Side-chain swaps in a nanobody against a UPF0033 domain

The target is a UPF0033 domain-containing protein from Bacillota, possibly one domain of it: MKEVDARGLSCPEPLMLTAEALKKFKEPVKVLVTEPHQKMNVEKYARDHGRKAASSETEDGFAVMIE

The binder is a nanobody (VHH), which starts as: EVQLVESGGGVVQPGGSLRLSCAASGFTFRNDFLHWVRQAPGKGPEWVSSIIPDGDTTLYADSVKGRFTISRDNSKNTLYLQMNSLRPEDTALYYCARVRRLYTDGRLRISPLEYSSQGTLVTVSS

Folding the sequences together gives this model.
């Protein structure tokens, strides 16, 4: 599973890193973000590009699992 | 000395089109995230569109999706925004911006957004 650590970054950078990772990797990707709106944006991006996405809370933010 | 200079703004009627350009000097685009950001009168900055270094992966705000197309020509160090089906709500000062991707001690770090200094004005009115 590929991991993208976008914690502490500001809009739109978490989404940019996600977009780059999904282009490079077809296997599952885990994206770490800090804010709820970042989690929502990453989920929307993944779904808009034909991938399944689910999120969970972590100690310091959210993890978005993209399959 | 790093500079970003926009051009291509103007006055158009609703439904019209414009193509904005952003030329870079003092650096190569090759490893940068590039963005268009706009600021309407009396409002804060609004992200419009972004493109990653490969030139194929693009992102758009919902308000412009399907109408605007971002592109980059790394050989000319130039970023573009093709704006179609323009609406009065698109009236704003348009800035280009970059984010550097830096590897330090084996870790990827990104810079704060670095905006162009002037912007190019787009006015959409009847």
């Amino acid at each position: 599973m590929k991991e993208v650590d976008a914690r502490g970054l500001s809009c739109p950078e978490p989404l940019m890193l996600t977009a780059e990772a999904l282009k490079k990797f077809k296997e599952p990707v885990k994206v770490l973000v800090t804010e709820p709106h970042q989690k929502m944006n990453v989920e929307k991006y993944a779904r808009d590009h034909g991938r399944k996405a689910a999120s969970s809370e972590t100690e310091d933010g959210f993890a978005v699992m993209i399959e | 000395e790093v500079q970003l200079v926009e051009s291509g703004g103007g006055v158009v009627q609703p439904g019209g089109s414009l193509r904005l350009s952003c030329a870079a000097s003092g650096f190569t685009f090759r490893n940068d995230f590039l963005h268009w950001v706009r600021q309407a009168p009396g409002k804060g900055p609004e992200w419009v569109s972004s493109i990653i270094p490969d030139g194929d992966t693009t992102l758009y705000a919902d308000s412009v999706k399907g109408r605007f197309t971002i592109s980059r020509d790394n050989s000319k160090n130039t970023l573009y925004l093709q704006m179609n089906s323009l609406r009065p709500e698109d009236t704003a000062l348009y800035y280009c911006a970059r984010v550097r991707r830096l590897y330090t001690d084996g870790r990827l770090r990104i810079s704060p957004l670095e905006y162009s200094s002037q912007g190019t004005l787009v006015t959409v009115s009847s």

The site centres on target residues Pro12 to Lys23, a mostly helical stretch where nonpolar Leu15, Met16 and Leu17 lie between acidic Glu13 and Glu20. Nearby, target Lys2 to Asp5 form a strand. Numbering runs sequentially along each chain, without an antibody scheme, and residues belong to the binder unless marked as the target's. All structures and binding outcomes here come from computer prediction, and none has been measured.

Trial 1 swaps Arg101Ile, and the variant is predicted to bind better than the start. Arg101 forms a salt bridge with target Glu20, whereas isoleucine rests against that residue. Elsewhere Pro53, Asp56 and Tyr103 gain contacts with target Glu20, Lys23 and Lys2 respectively, so the shorter side chain may let the binder settle more closely. This becomes the current lead.

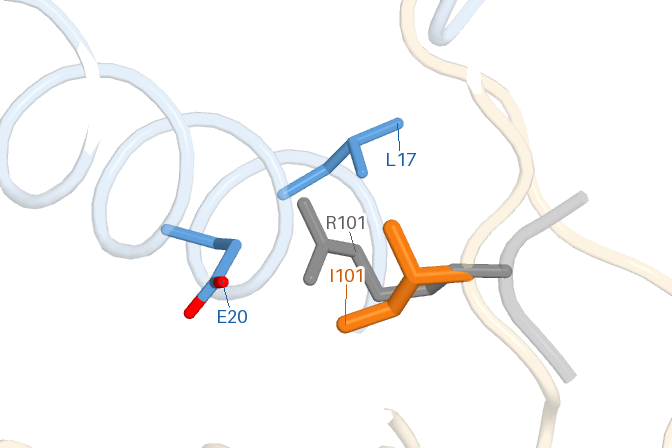
Arg101Ile near target Leu17 and Glu20, with the old binder overlaid on the new pose, the old side chain gray, the new one orange and target residues blue. In every panel, a dashed line is a polar contact in that particular model; the text counts only contacts that most of the models share.

Trial 2 combines His35Tyr and Arg107Leu, leaving predicted binding about the same. His35 touches target Met16, while tyrosine also reaches target Pro12 and hydrogen-bonds to target Glu13. Leu107 gives up a salt bridge to target Glu3 but removes a positive charge near target Arg7. Gains and losses may cancel, and neither swap is kept.

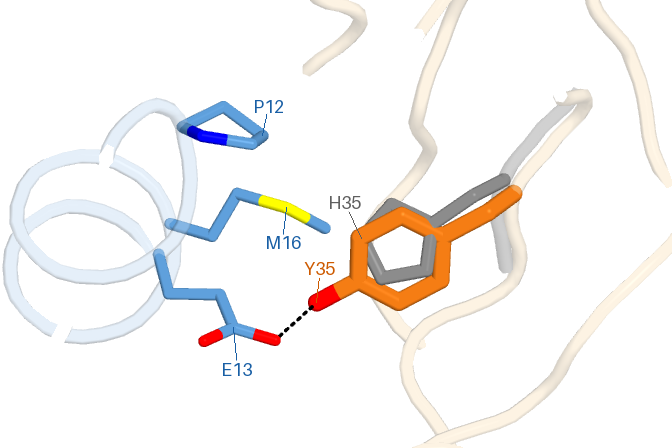
His35Tyr with target Pro12, Glu13 and Met16.

In trial 3, His35Trp is predicted to destabilize the complex. Tryptophan reaches the same target residues as tyrosine, without the hydrogen bond. Its bulk may be awkward beside a charged group, a reminder that touching more of the target need not help.

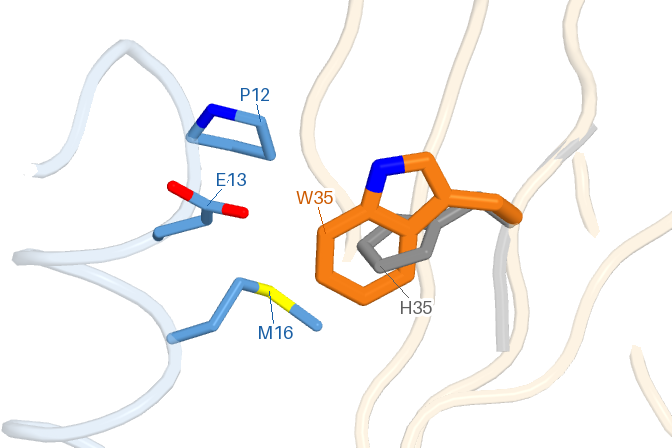
His35Trp with target Pro12, Glu13 and Met16.

Trial 4 pairs Asp56Thr with Leu59Arg and is predicted to bind worse. The salt bridge from Asp56 to target Lys23 becomes a hydrogen bond, and arginine takes over leucine's place against target Leu15 and Met16. A charge on that nonpolar patch is a plausible cost, although the two swaps are not separated.

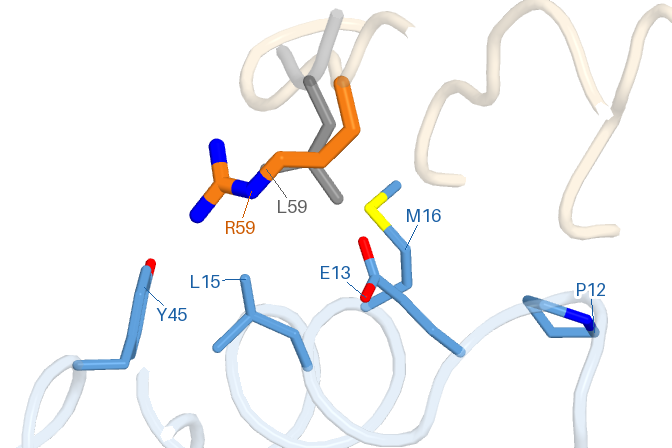
Leu59Arg with target Pro12, Glu13, Leu15, Met16 and Tyr45.

Leu34Asp, in trial 5, makes little difference to predicted binding. Leucine only grazes target Met16, and aspartate has no lasting contact, so this position seems to contribute little directly. The current lead stays.

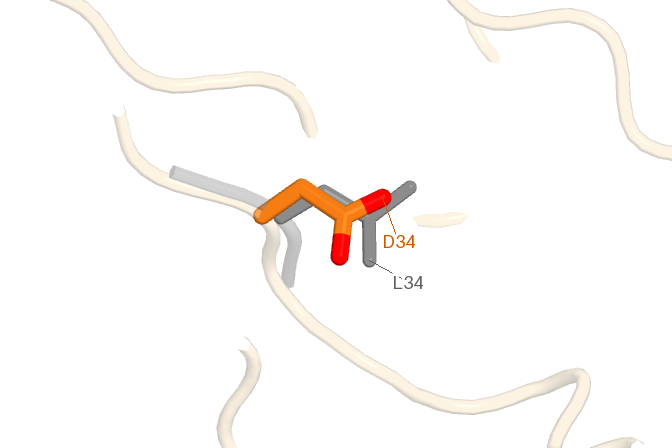
Leu34Asp, with no target residue close enough to draw.

Trial 6 tests Asp56Asn, which is predicted to bind about as well as the current lead and is not kept. The neutral amide loses both packing and the salt bridge with target Lys23. That ion pair therefore looks dispensable, which turns suspicion toward Arg59 in trial 4.

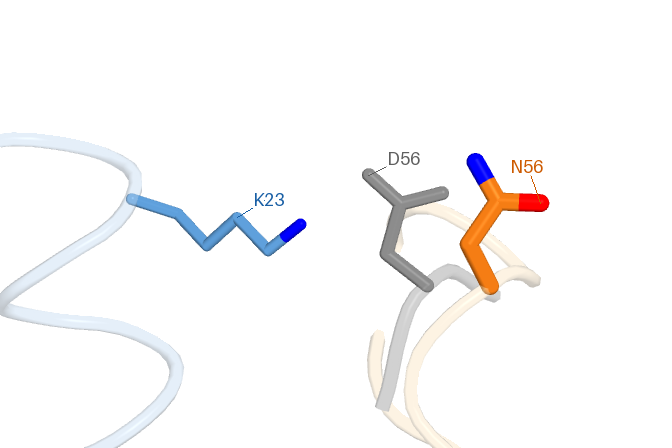
Asp56Asn with target Lys23.

With Pro53Tyr in trial 7, the nanobody is predicted to bind far worse. Proline sits against target Glu20, but the tyrosine variant cannot be placed reliably on the target, so its contacts are unknown. Proline's compact, rigid ring may suit a space too small for tyrosine.

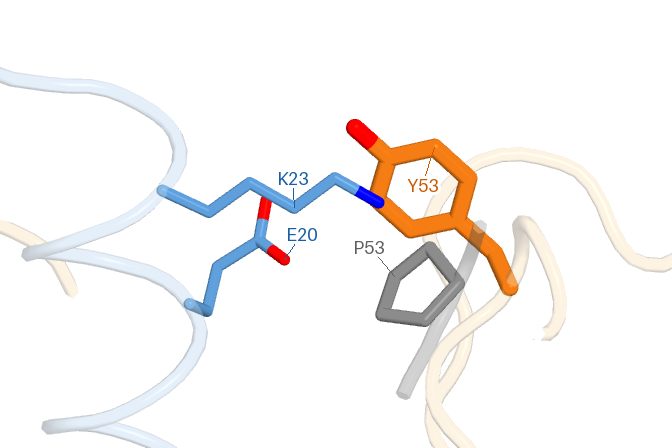
Pro53Tyr with target Glu20 and Lys23.

Trial 8, Leu108Asp, is predicted to destabilize the complex severely. Leu108 does two jobs: its backbone hydrogen-bonds to the target backbone at Glu3 and Asp5, and its side chain nestles among target Val4, Leu17, Ala21 and Phe25. No dependable arrangement emerges with aspartate, probably because burying a charge in this hydrophobic pocket is costly.

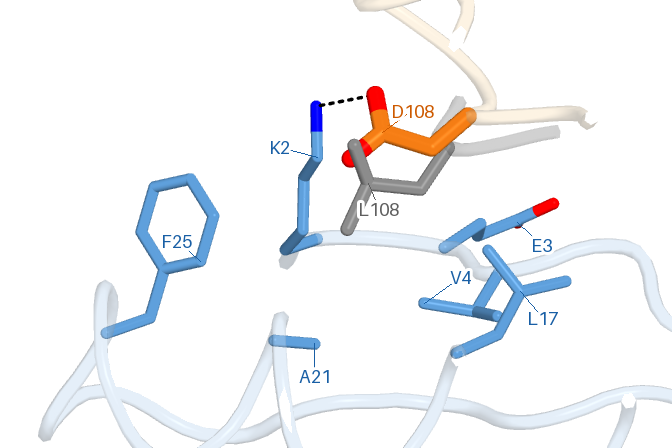
Leu108Asp with target Lys2, Glu3, Val4, Leu17, Ala21 and Phe25.

Trial 9 joins Pro53Lys to the reversal Ile101Arg, and predicted binding is far worse. Both original residues lean on target Glu20, and with two long cations in their place the binding geometry is uncertain. Trial 1 already favors isoleucine at 101, and losing the proline may add to the damage. Opposite charge alone does not appear to satisfy this glutamate.

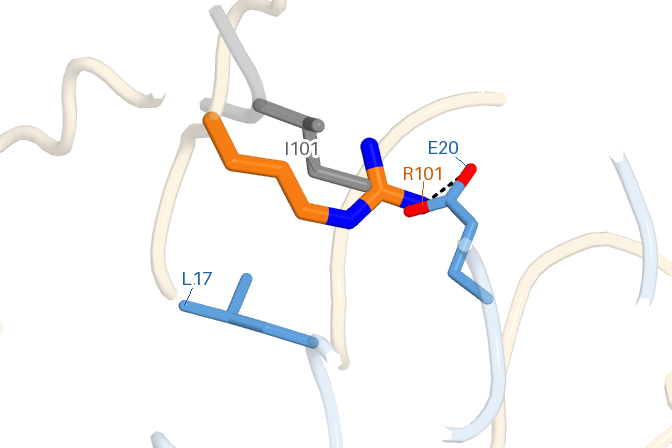
Ile101Arg with target Leu17 and Glu20.

In trial 10, Phe33Arg and Leu59Ile together are predicted to destabilize the complex greatly. Phe33 covers target Met16, Leu17 and Glu20, while Leu59 meets target Leu15 and Met16. The variant has no trustworthy placement. Exchanging a central aromatic ring for a charge seems the likelier cause, but neither swap is tested alone.

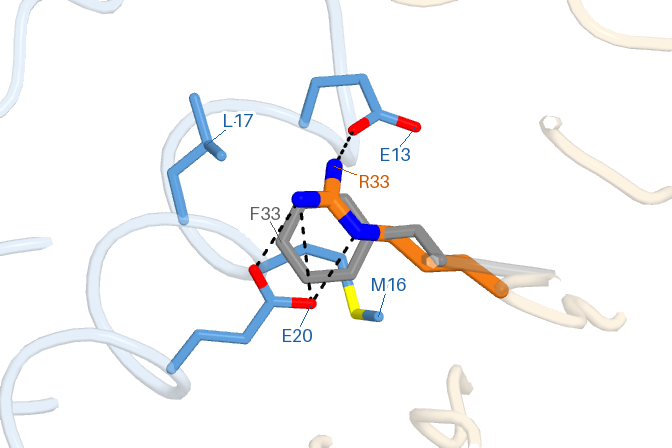
Phe33Arg with target Glu13, Met16, Leu17 and Glu20.

Trial 11 introduces Gly106Val, and the design is predicted to bind worse. The backbone hydrogen bond to target Glu3 survives, but Tyr103 leaves target Lys2 and Phe25 for target Glu20. Glycine allows backbone angles that valine resists, so the swap may reshape the loop.

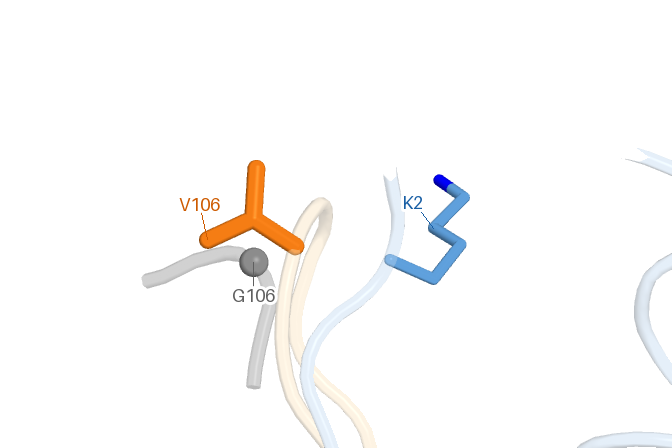
Gly106Val with target Lys2.

Trial 12 makes the swap Arg107Val, which is predicted to stabilize the complex. Arginine lies along target Glu3 and Asp5 and forms a salt bridge with the former, but also comes close to target Arg7. Valine keeps contact with target Glu3 without that repulsion, and its branched shape suits an extended backbone. Either feature could help, though leucine also removed the charge in trial 2, with no net gain alongside His35Tyr. Val107 joins Ile101 in the current lead.

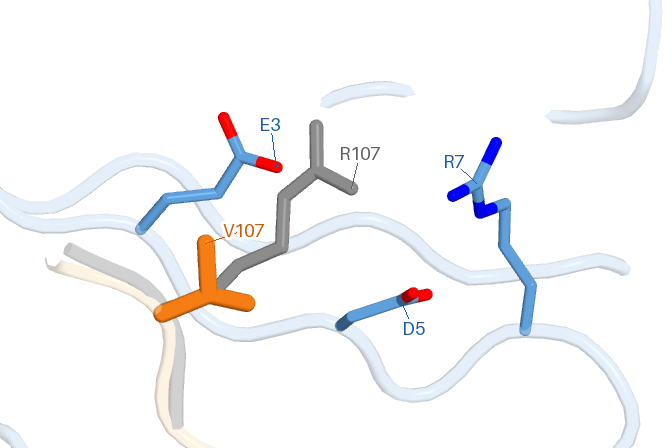
Arg107Val with target Glu3, Asp5 and Arg7.

In trial 13, Leu59Tyr leaves the predicted stability essentially unchanged. The ring keeps contact with target Met16 and trades target Leu15 for target Pro12. Another largely nonpolar side chain thus seems acceptable here, but leucine stays.

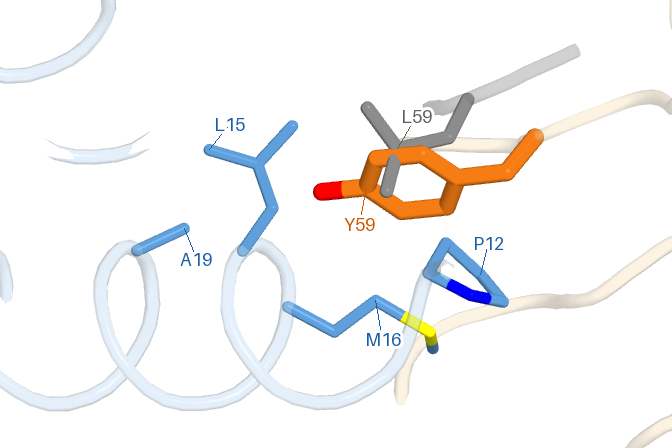
Leu59Tyr with target Pro12, Leu15, Met16 and Ala19.

Ile52His, in trial 14, is predicted to bind far worse. Isoleucine only brushes target Met16, Ala19 and Glu20, whereas histidine hydrogen-bonds to target Glu20 and presses on target Lys23. Meanwhile Phe33, Ser50 and Pro53 lose contacts with target Leu17, Met16 and Glu20 respectively. The new polar contact apparently comes at the expense of the surrounding fit.

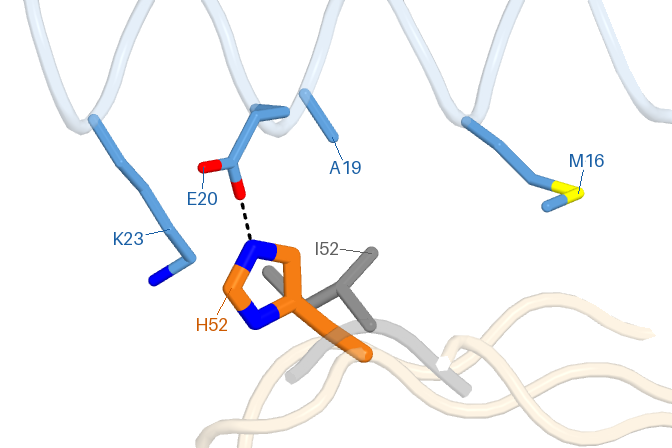
Ile52His with target Met16, Ala19, Glu20 and Lys23.

Trial 15 combines Leu108Lys with Leu113Arg and is predicted to destabilize the complex sharply. Lys108 forms a salt bridge with target Glu20, and Arg113 forms one with target Glu13, which Leu113 hardly reaches. However, position 108 loses both its pocket contacts and its backbone pairing with the target strand. Given trial 8, that loss probably outweighs the new ion pairs, though Arg113 may contribute.

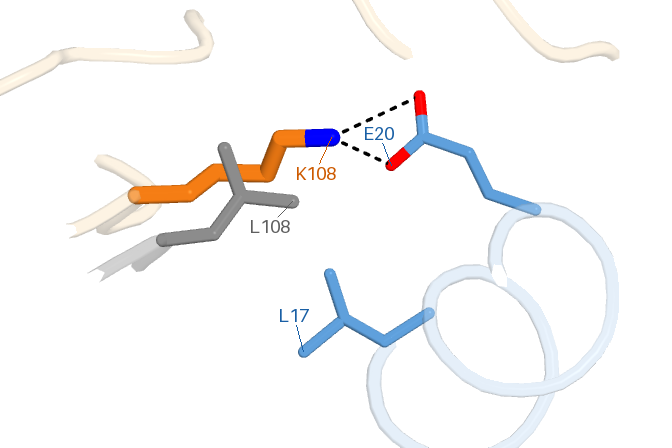
Leu108Lys with target Leu17 and Glu20, the old binder overlaid on the new pose.

For Ile110Trp in trial 16, the prediction is far worse binding. Isoleucine fits against target Leu9, Glu13 and Leu17, and the tryptophan variant finds no convincing position on the target. The large double ring probably overfills this space.

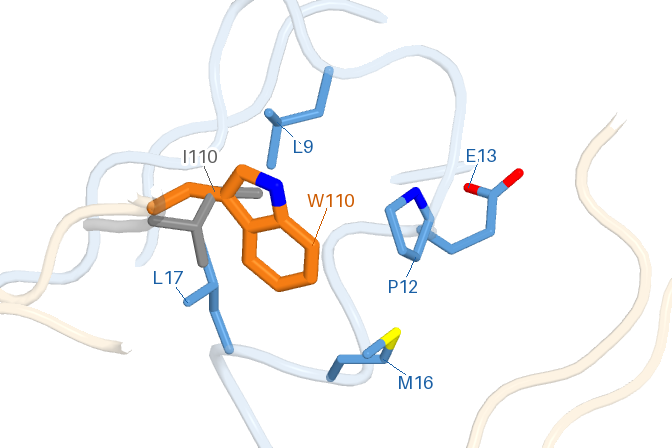
Ile110Trp with target Leu9, Pro12, Glu13, Met16 and Leu17.

Trial 17 pairs Ile110Ala with Leu113Ile, and the variant is predicted to bind better. Of Ile110's partners, alanine keeps only target Leu17, while residue 113 still just skims target Glu13. His35 gains contact with target Pro12, and Val99 with target Glu13. A smaller residue at 110 may let these neighbours approach, consistent with trial 16, but the credit cannot be divided between the swaps. Both are kept.

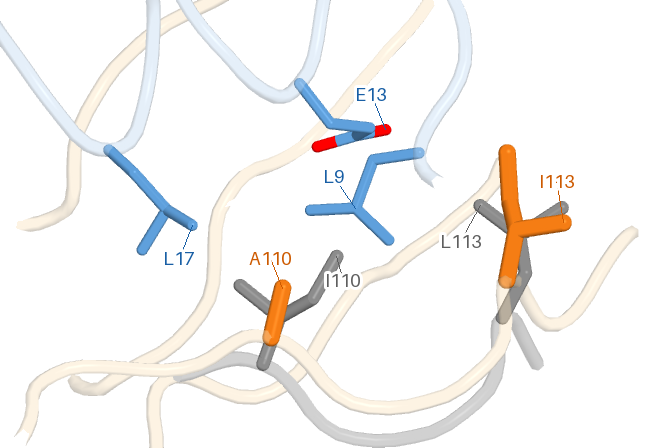
Ile110Ala and Leu113Ile with target Leu9, Glu13 and Leu17.

The best design overall carries Arg101Ile, Arg107Val, Ile110Ala and Leu113Ile, and is predicted to bind far better than the start: EVQLVESGGGVVQPGGSLRLSCAASGFTFRNDFLHWVRQAPGKGPEWVSSIIPDGDTTLYADSVKGRFTISRDNSKNTLYLQMNSLRPEDTALYYCARVRILYTDGVLRASPIEYSSQGTLVTVSS

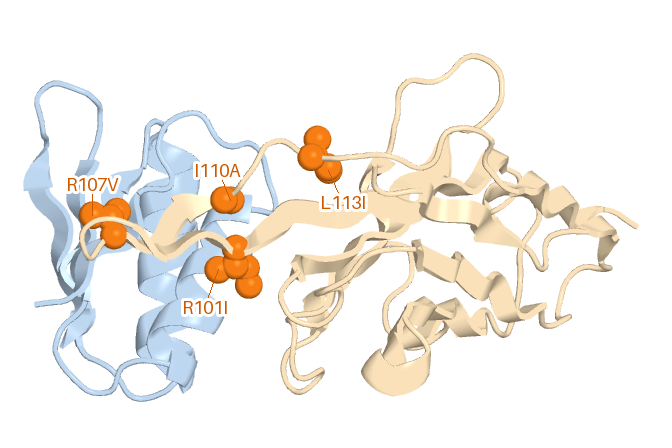
The whole final complex, with the target pale blue, the binder pale orange and side chains that differ from the start as orange spheres.

Against this target, the predictions favor a binder that covers the helix with nonpolar side chains and pairs its backbone with the strand. Leu108 does both, while aromatic Phe33 and a leucine or tyrosine at 59 cover the patch around target Met16. Near target Glu20 they prefer uncharged Ile52, Pro53 and Ile101. Along the strand they favor flexible Gly106 and neutral Val107, followed by a small residue at 110, at least in company with Ile113.

The predictions argue against charge at 108 and probably at 33 and 59, and against bulky rings such as tryptophan at 35 or 110 and tyrosine at 53. Salt bridges from 56, 101 and 107 appear expendable, and a new polar contact is not expected to repay the loss of close nonpolar packing.